User: The surface this nanobody covers is a patch of helix and adjoining loop on a PAP2 family phosphatase from Sphingobacterium.

Target sequence: MLWKRFFLLFFCWVAYSTGTFGQEVFPQENFDITTLRNIARTRSDTKSHMFRAISDANNYVNIGVPIGLFAVGAINGDKTMRQNALYIGTSTAITAVVNYGIKQLFKRKRPFRKYNNFVAVTQPSGYAFPSGHTSSAFSTAVSLSGVYPKWYVIAPALVWSSSVAYSRMYLGVHYPSDIAAGALLGSGLATGVHLIRK

Starting nanobody: DVQLQASGGGSVQAGGSLRLSCVASQNLDSFDNTGWYRQVPGSQRERVALIGGDNTEYAGSVEGRFTISRDNAKNSIYLQMNNLKPEDSAVYYCRAYSSGTYWGQGTQVTVSS

A model of the two together, with the target as the first chain:
């Protein structure tokens, strides 16, 4: 019941925002770009390769976690683990689809496409809001943590998803507000799917 | 596989100008960004200017004095350095970034007061 209101309010907020003023929808953008410029001043070749590697690994982790859990569950005859694996994979797939849809509604330009005096480390295509890497990383992390609520699962999962999130700002490809919305979207969908599947 | 050939260094008096050139062995659009770095002996290389697509970014110490540009037809990246100061004396390196980092040879810039 409560998550139905969350999804309705979230989608109403999205629809309202897209119908008002495209560039005016993000009133915090001055803070957003200032933060990215500050992060860019800290760049080095070593850190750029590290954060690019973290960012590029995200999809392998998102796929590898549910596949690995499913495989181990199949080998050990553990039906619950296989069902948890399917939940994790489904949550992250739904998050990716919803994230893509929101990108097509908002059409927020990435920092390096809006600001000609800002250079990103990489040049991905598509729109900025919300961050797909962040939403998928948090969906996987939150769904995994929900079915295996042990500190040695939760802490590494959140460290990973936070590292993926930061990497997108470090690379200069997403605003802090894209990251925040992505984290909320992924976490919220993982929680909502978890509650429904019971 | 990726080769970068830098040129255009030399000696100039303060207030003078130099233009550095860097020719890449492949199309510039194959890189996420390209640019110029400089190094004074005993220090780390520092970023001077970047260009990615049509976007440019400059270190604060050179903004307004240096201009980075590229010519995709010649696979070349340029750094126009105006109003040079003795503090700009360094070895200048061109750099390309994509899945890896590629460096050209250094070219010495010496600005005498």
């Amino acid at each position: 019941m409560l998550w139905k209101r969350f999804f309705l309010l979230f989608f109403c907020w999205v629809a309202y925002s897209t119908g008002t003023f495209g560039q005016e929808v993000f009133p915090q953008e001055n803070f957003d770009i200032t933060t990215l410029r500050n992060i860019a001043r800290t760049r080095s070749d070593t850190k750029s390769h590290m954060f690019r590697a973290i960012s590029d690994a995200n999809n392998y982790v998102n796929i590898g976690v549910p596949i690995g859990l499913f495989a181990v569950g199949a080998i050990n005859g553990d039906k619950t683990m296989r069902q948890n694996a399917l939940y994790i994979g489904t949550s992250t797939a739904i998050t990716a689809v919803v994230n893509y849809g929101i990108k097509q509604l908002f059409k927020r330009k990435r920092p390096f496409r809006k600001y000609n005096n800002f250079v990103a480390v990489t040049q991905p295509s598509g729109y900025a809001f919300p961050s797909g890497h962040t939403s998928s990383a948090f969906s996987t992390a939150v769904s995994l943590s929900g079915v295996y609520p042990k500190w040695y699962v939760i802490a590494p999962a959140l460290v990973w998803s936070s590292s993926v999130a930061y990497s997108r700002m470090y690379l200069g490809v997403h605003y802090p507000s894209d990251i925040a919305a992505g984290a909320l979207l992924g976490s919220g969908l993982a929680t909502g799917v978890h509650l429904i599947r019971k | 596989d990726v080769q970068l050939q830098a040129s255009g260094g030399g000696s100039v008096q303060a207030g003078g100008s130099l233009r550095l050139s860097c020719v890449a062995s492949q199309n510039l659009d194959s890189f996420d960004n390209t640019g110029w770095y400089r190094q004074v002996p005993g220090s780390q290389r520092e970023r001077v200017a970047l260009i990615g697509g049509d976007n440019t970014e400059y270190a604060g110490s050179v903004e307004g004095r240096f201009t980075i540009s590229r010519d995709n037809a010649k696979n070349s990246i340029y750094l126009q350095m105006n109003n040079l100061k003795p503090e700009d004396s360094a070895v200048y390196y061109c750099r390309a970034y994509s899945s890896g980092t590629y460096w050209g040879q250094g070219t010495q810039v010496t600005v005498s007061s």

How is that patch laid out?

Advisor: The target's D45, S48, H49, R52 and F112 lie in helices, and Y115 through Q123 form a loop. Numbering is sequential along each chain, with no antibody scheme. All structures and binding effects here come from a prediction model, not from laboratory measurement.

User: What does D to S at position 32 of the binder's CDR1 do?

Advisor: It is predicted to be tolerated, with no gain, so the working design stays. D32 forms a salt bridge with the target's R52, packs against T122 and makes a backbone hydrogen bond to Q123. Serine only grazes V121 and Q123, which suggests the salt bridge is dispensable.

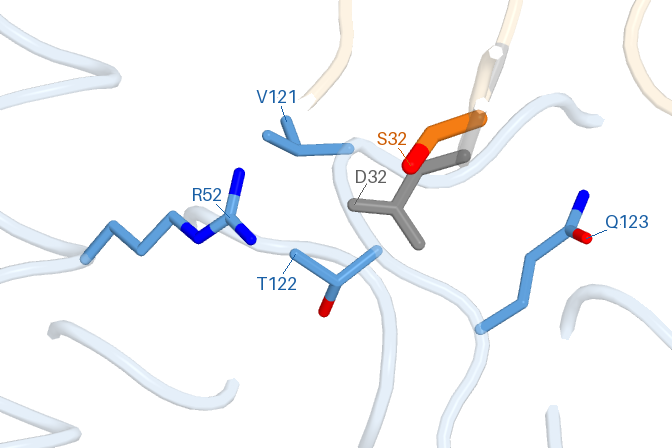
D to S at position 32, with the old side chain gray, the new one orange, and target R52, V121, T122 and Q123 blue. Each close-up shows one of several predicted models, with close polar atoms joined by dashes; the description keeps to bonds found in a majority of the models.

User: And N to M at position 33, with G to A at position 52 in CDR2?

Advisor: The modelled interaction gets stronger, and this variant becomes the working design. N33 hydrogen-bonds to the backbone of target A120 and V121, whereas methionine rests against V119. The binder's residue 52 brushes V119 and Q123 either way. Added hydrophobic contact may help, but neither substitution is tested alone.

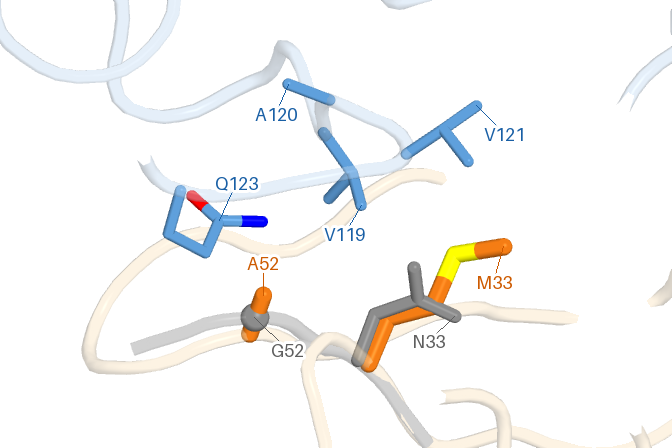
N to M at position 33 and G to A at position 52, with target V119, A120, V121 and Q123.

User: What about S to D at position 99 and T to P at position 101, in CDR3?

Advisor: This variant is a poorer predicted binder and is dropped. Proline keeps threonine's contact with target D45 but lacks the hydroxyl to hydrogen-bond with H49. The binder's Y97 also stops packing against H49, while residue 99 remains marginal. The weakened hold on H49 is a plausible cause.

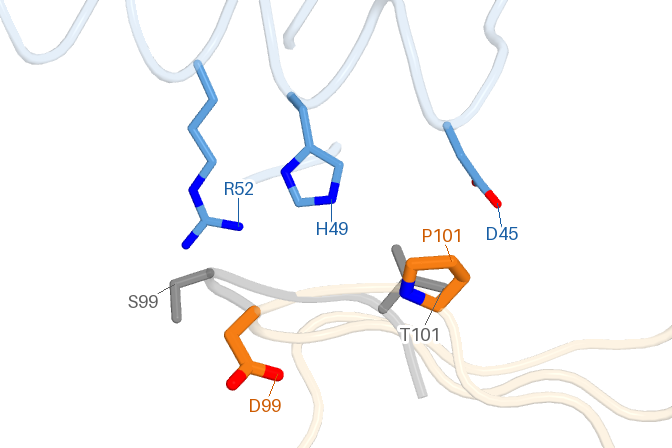
S to D at position 99 and T to P at position 101, with target D45, H49 and R52.

User: How does D to N at position 32 fare?

Advisor: By the model, it is far less likely to bind, so D32 stays. No reliable bound arrangement emerges. Losing the salt bridge to target R52 hardly explains this, since serine loses it too.

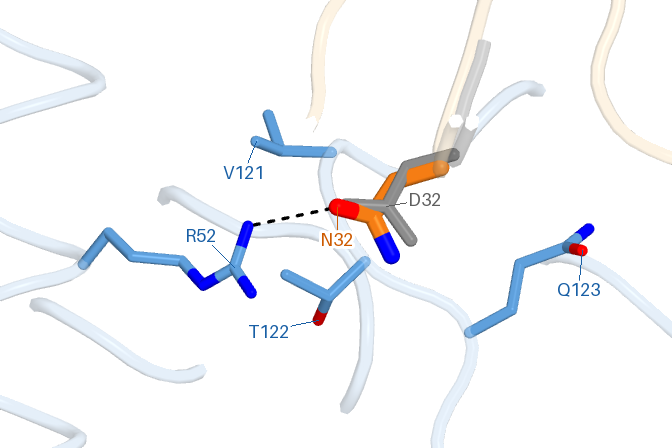
D to N at position 32, with target R52, V121, T122 and Q123.

User: And L to S at position 50, in CDR2?

Advisor: The substitution is predicted to be very damaging and is discarded. L50 lies against target V119, and with serine the model cannot place the binder confidently. A small polar side chain probably cannot replace that hydrophobic contact.

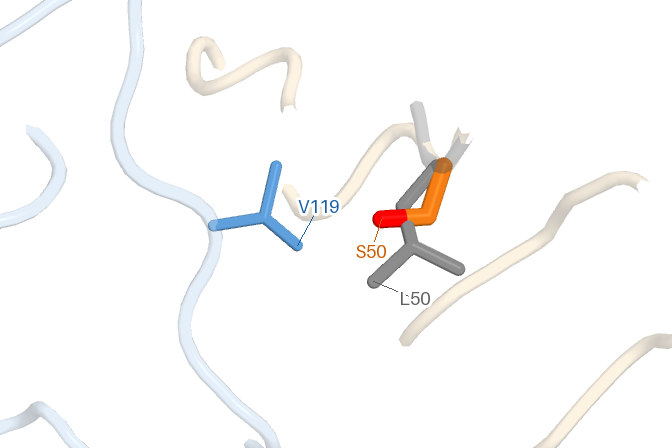
L to S at position 50, laid onto the earlier design's pose, with target V119.

User: What follows from M to W at position 33 with S to R at position 98?

Advisor: The modelled interaction gets much weaker, and neither is kept. Tryptophan packs against target V121 in place of V119. Arginine loses S98's backbone hydrogen bond to target R52 and finds no stable partner, and the binder's T101 loses its bond to H49. Added bulk or charge repulsion from R52 could be responsible.

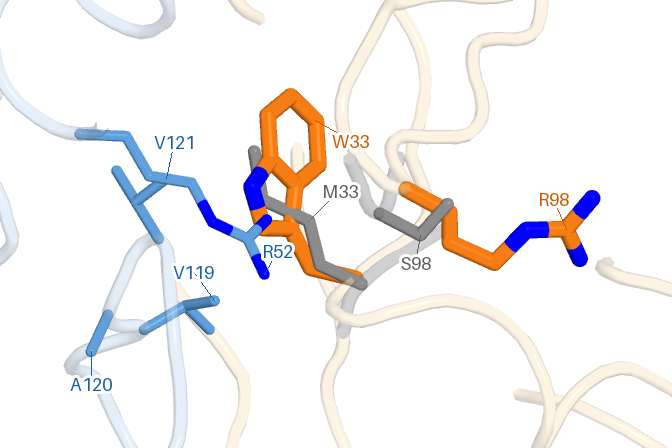
M to W at position 33 and S to R at position 98, with target R52, V119, A120 and V121.

User: What about R to K at position 95, in CDR3?

Advisor: It is predicted to be advantageous and joins the working design. Both residues form a salt bridge with target D45. Lysine's smaller charged tip may fit better, though the contacts show no difference.

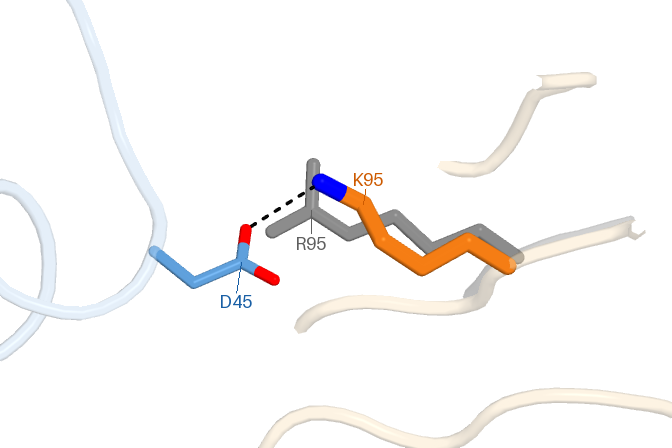
R to K at position 95, with target D45.

User: And D to S at position 54, with Y to M at position 97?

Advisor: Predicted binding is about the same, so the working design is unchanged. Residue 54 skims target N116 in both forms. Y97 hydrogen-bonds to the backbone of target S48 and packs against S48, H49 and V121, while methionine only brushes D45, S48, R52 and V121. The contacts do not explain why this costs so little.

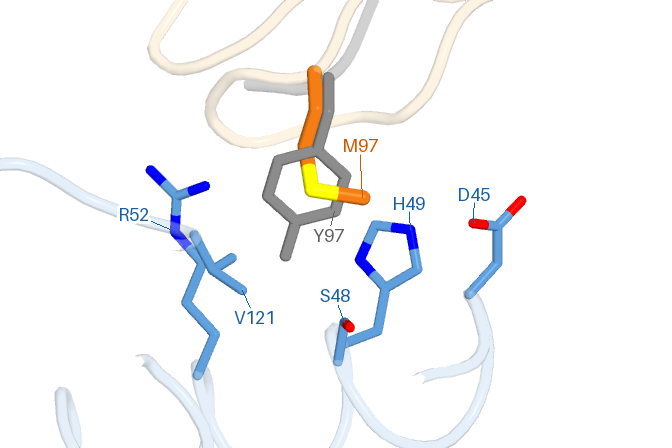
Y to M at position 97, with target D45, S48, H49, R52 and V121.

User: How about T to D at position 56, with S to R at position 99?

Advisor: The result is a much poorer predicted binder, which is set aside. T56 pairs backbone to backbone with target N116, whereas aspartate merely grazes N117, F118 and V119. R99 hardly reaches H49, and the binder's D32 loses its bond to Q123. The grip on the loop seems to slip, though either substitution could cause that.

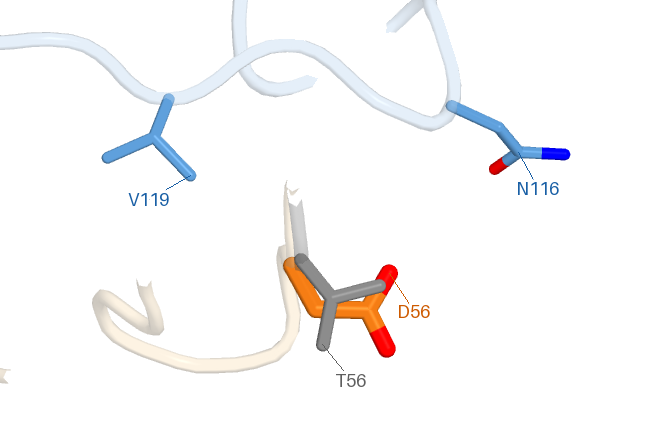
T to D at position 56, with target N116 and V119.

User: What does D to N at position 32 do in the current working design?

Advisor: The modelled interaction now gets stronger, and N32 is carried forward. A hydrogen bond to target R52 replaces the salt bridge, and the backbone bond to Q123 remains. Only K95 distinguishes this variant from the earlier one with N32. The reversal may reflect context or model variability, and the contacts do not settle which.

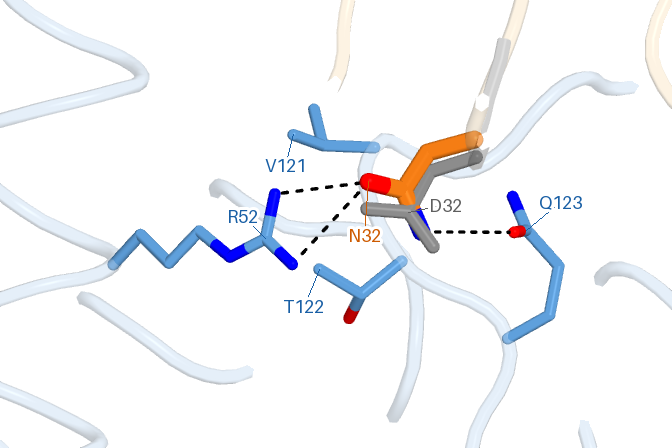
D to N at position 32, with target R52, V121, T122 and Q123.

User: And Y to G at position 97, with T to V at position 101?

Advisor: The pair is predicted to be severely damaging and is not adopted. No dependable complex emerges. Glycine removes the ring lying against target S48, H49 and V121, and valine removes a hydroxyl. Both original residues hydrogen-bond to H49, so the combined loss may be too much.

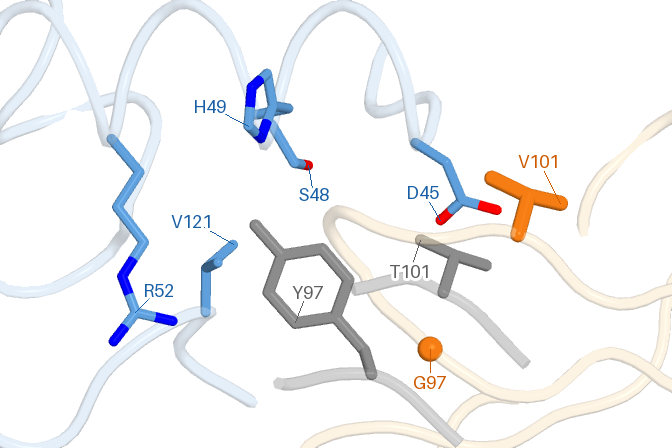
Y to G at position 97 and T to V at position 101, with target D45, S48, H49, R52 and V121.

User: What about N to Y at position 32, with T to K at position 101?

Advisor: This variant is much less likely to bind, by the model, and is dropped. Its placement is uncertain. N32 bonds to target R52 and Q123, and T101 contacts D45 and H49. Either larger replacement might crowd its site.

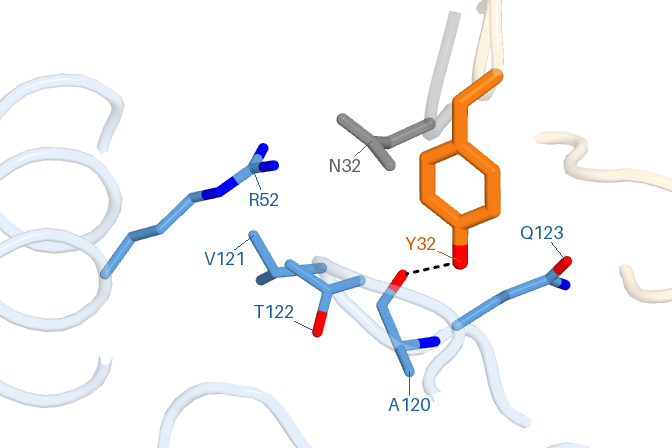
N to Y at position 32, with target R52, A120, V121, T122 and Q123.

User: And T to M at position 34, with S to Y at position 99?

Advisor: Together they give a better predicted binder, the new working design. S99 scarcely meets target H49 and R52, but tyrosine packs against R52, and aromatic rings pair well with arginine. Residue 34 has no consistent target contact in either form, though it could contribute indirectly.

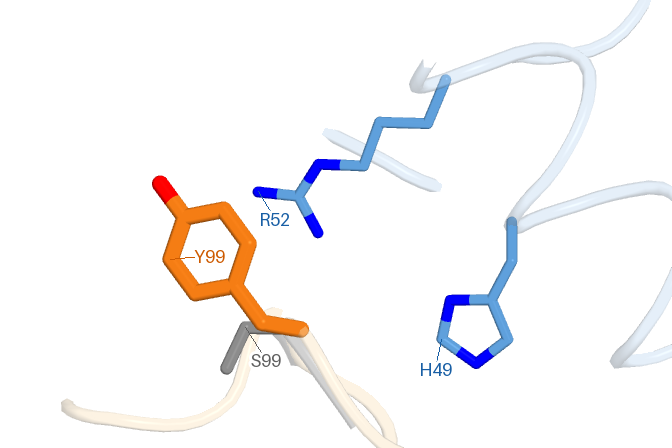
S to Y at position 99, with target H49 and R52.

User: How do L to R at position 50 and S to T at position 98 fare?

Advisor: The modelled interaction gets far weaker, so both are rejected. The model finds no convincing fit. Arginine replaces the hydrophobic partner of target V119 with a charge, and threonine adds a branch where S98 bonds to target R52. The first echoes the serine result at position 50, but the effects cannot be separated.

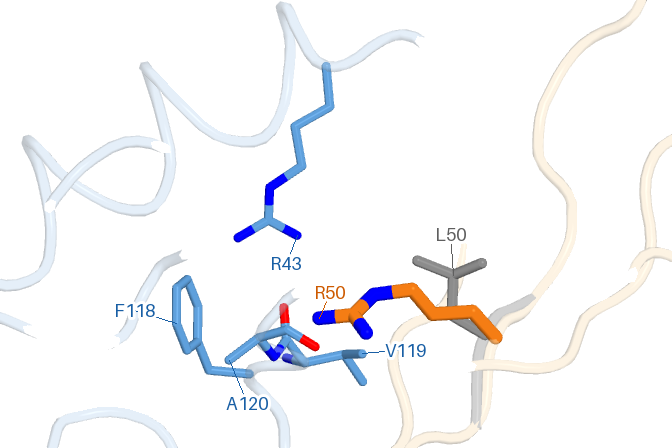
L to R at position 50, laid onto the earlier design's pose, with target R43, F118, V119 and A120.

User: What does Y to M at position 97 do alone?

Advisor: It is predicted to be tolerated without benefit, so Y97 stays. Tyrosine's packing and hydrogen bonds give way to light contact with target D45, S48, H49 and V121. The binder's Y99 gains a backbone hydrogen bond to H49, which may compensate.

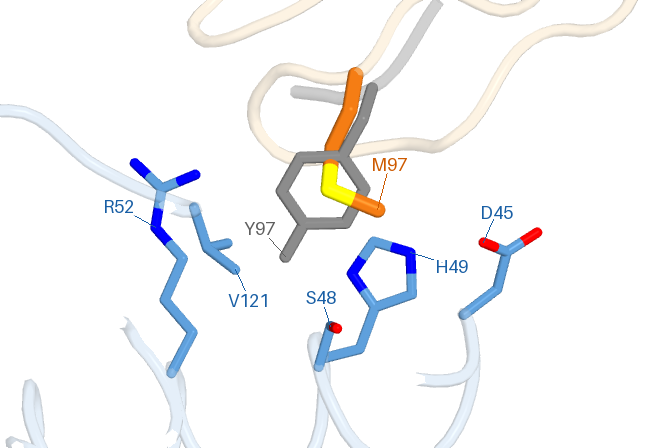
Y to M at position 97, with target D45, S48, H49, R52 and V121.

User: Which design is best overall?

Advisor: The one carrying N32, M33, M34, A52, K95 and Y99. It is a far better predicted binder than the start, with a confidently modelled interface.

Its sequence: DVQLQASGGGSVQAGGSLRLSCVASQNLDSFNMMGWYRQVPGSQRERVALIAGDNTEYAGSVEGRFTISRDNAKNSIYLQMNNLKPEDSAVYYCKAYSYGTYWGQGTQVTVSS

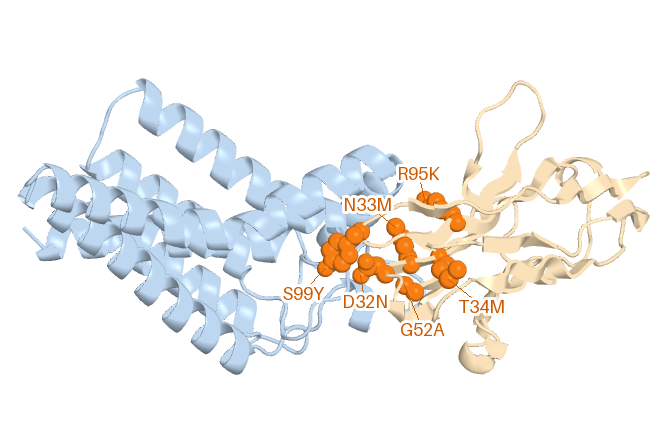
The whole final complex, with the target pale blue, the binder pale orange and side chains that differ from the start as orange spheres.

User: What does this target want from a binder?

Advisor: On the target's loop, the predictions favor hydrophobic cover, with the binder's L50 against V119 and M33 against V119 and V121. The binder's N55, T56 and E57 hydrogen-bond to the backbone of target F112, Y115, N116, F118 and V119, although positions 55 and 57 are never varied.

On the helical side, they favor lysine at binder position 95 for target D45, threonine at 101 for H49, and tyrosine or methionine at 97. Around target R52, they favor serine at 98, tyrosine at 99 and a compact polar residue at 32, where the best choice may depend on context.

They argue against polar or charged residues at position 50. Other things to avoid are seen only in paired substitutions and are less certain: bulky rings at 32 or 33, aspartate at 56, glycine at 97, larger residues at 98, charges at 99 and loss of the hydroxyl at 101.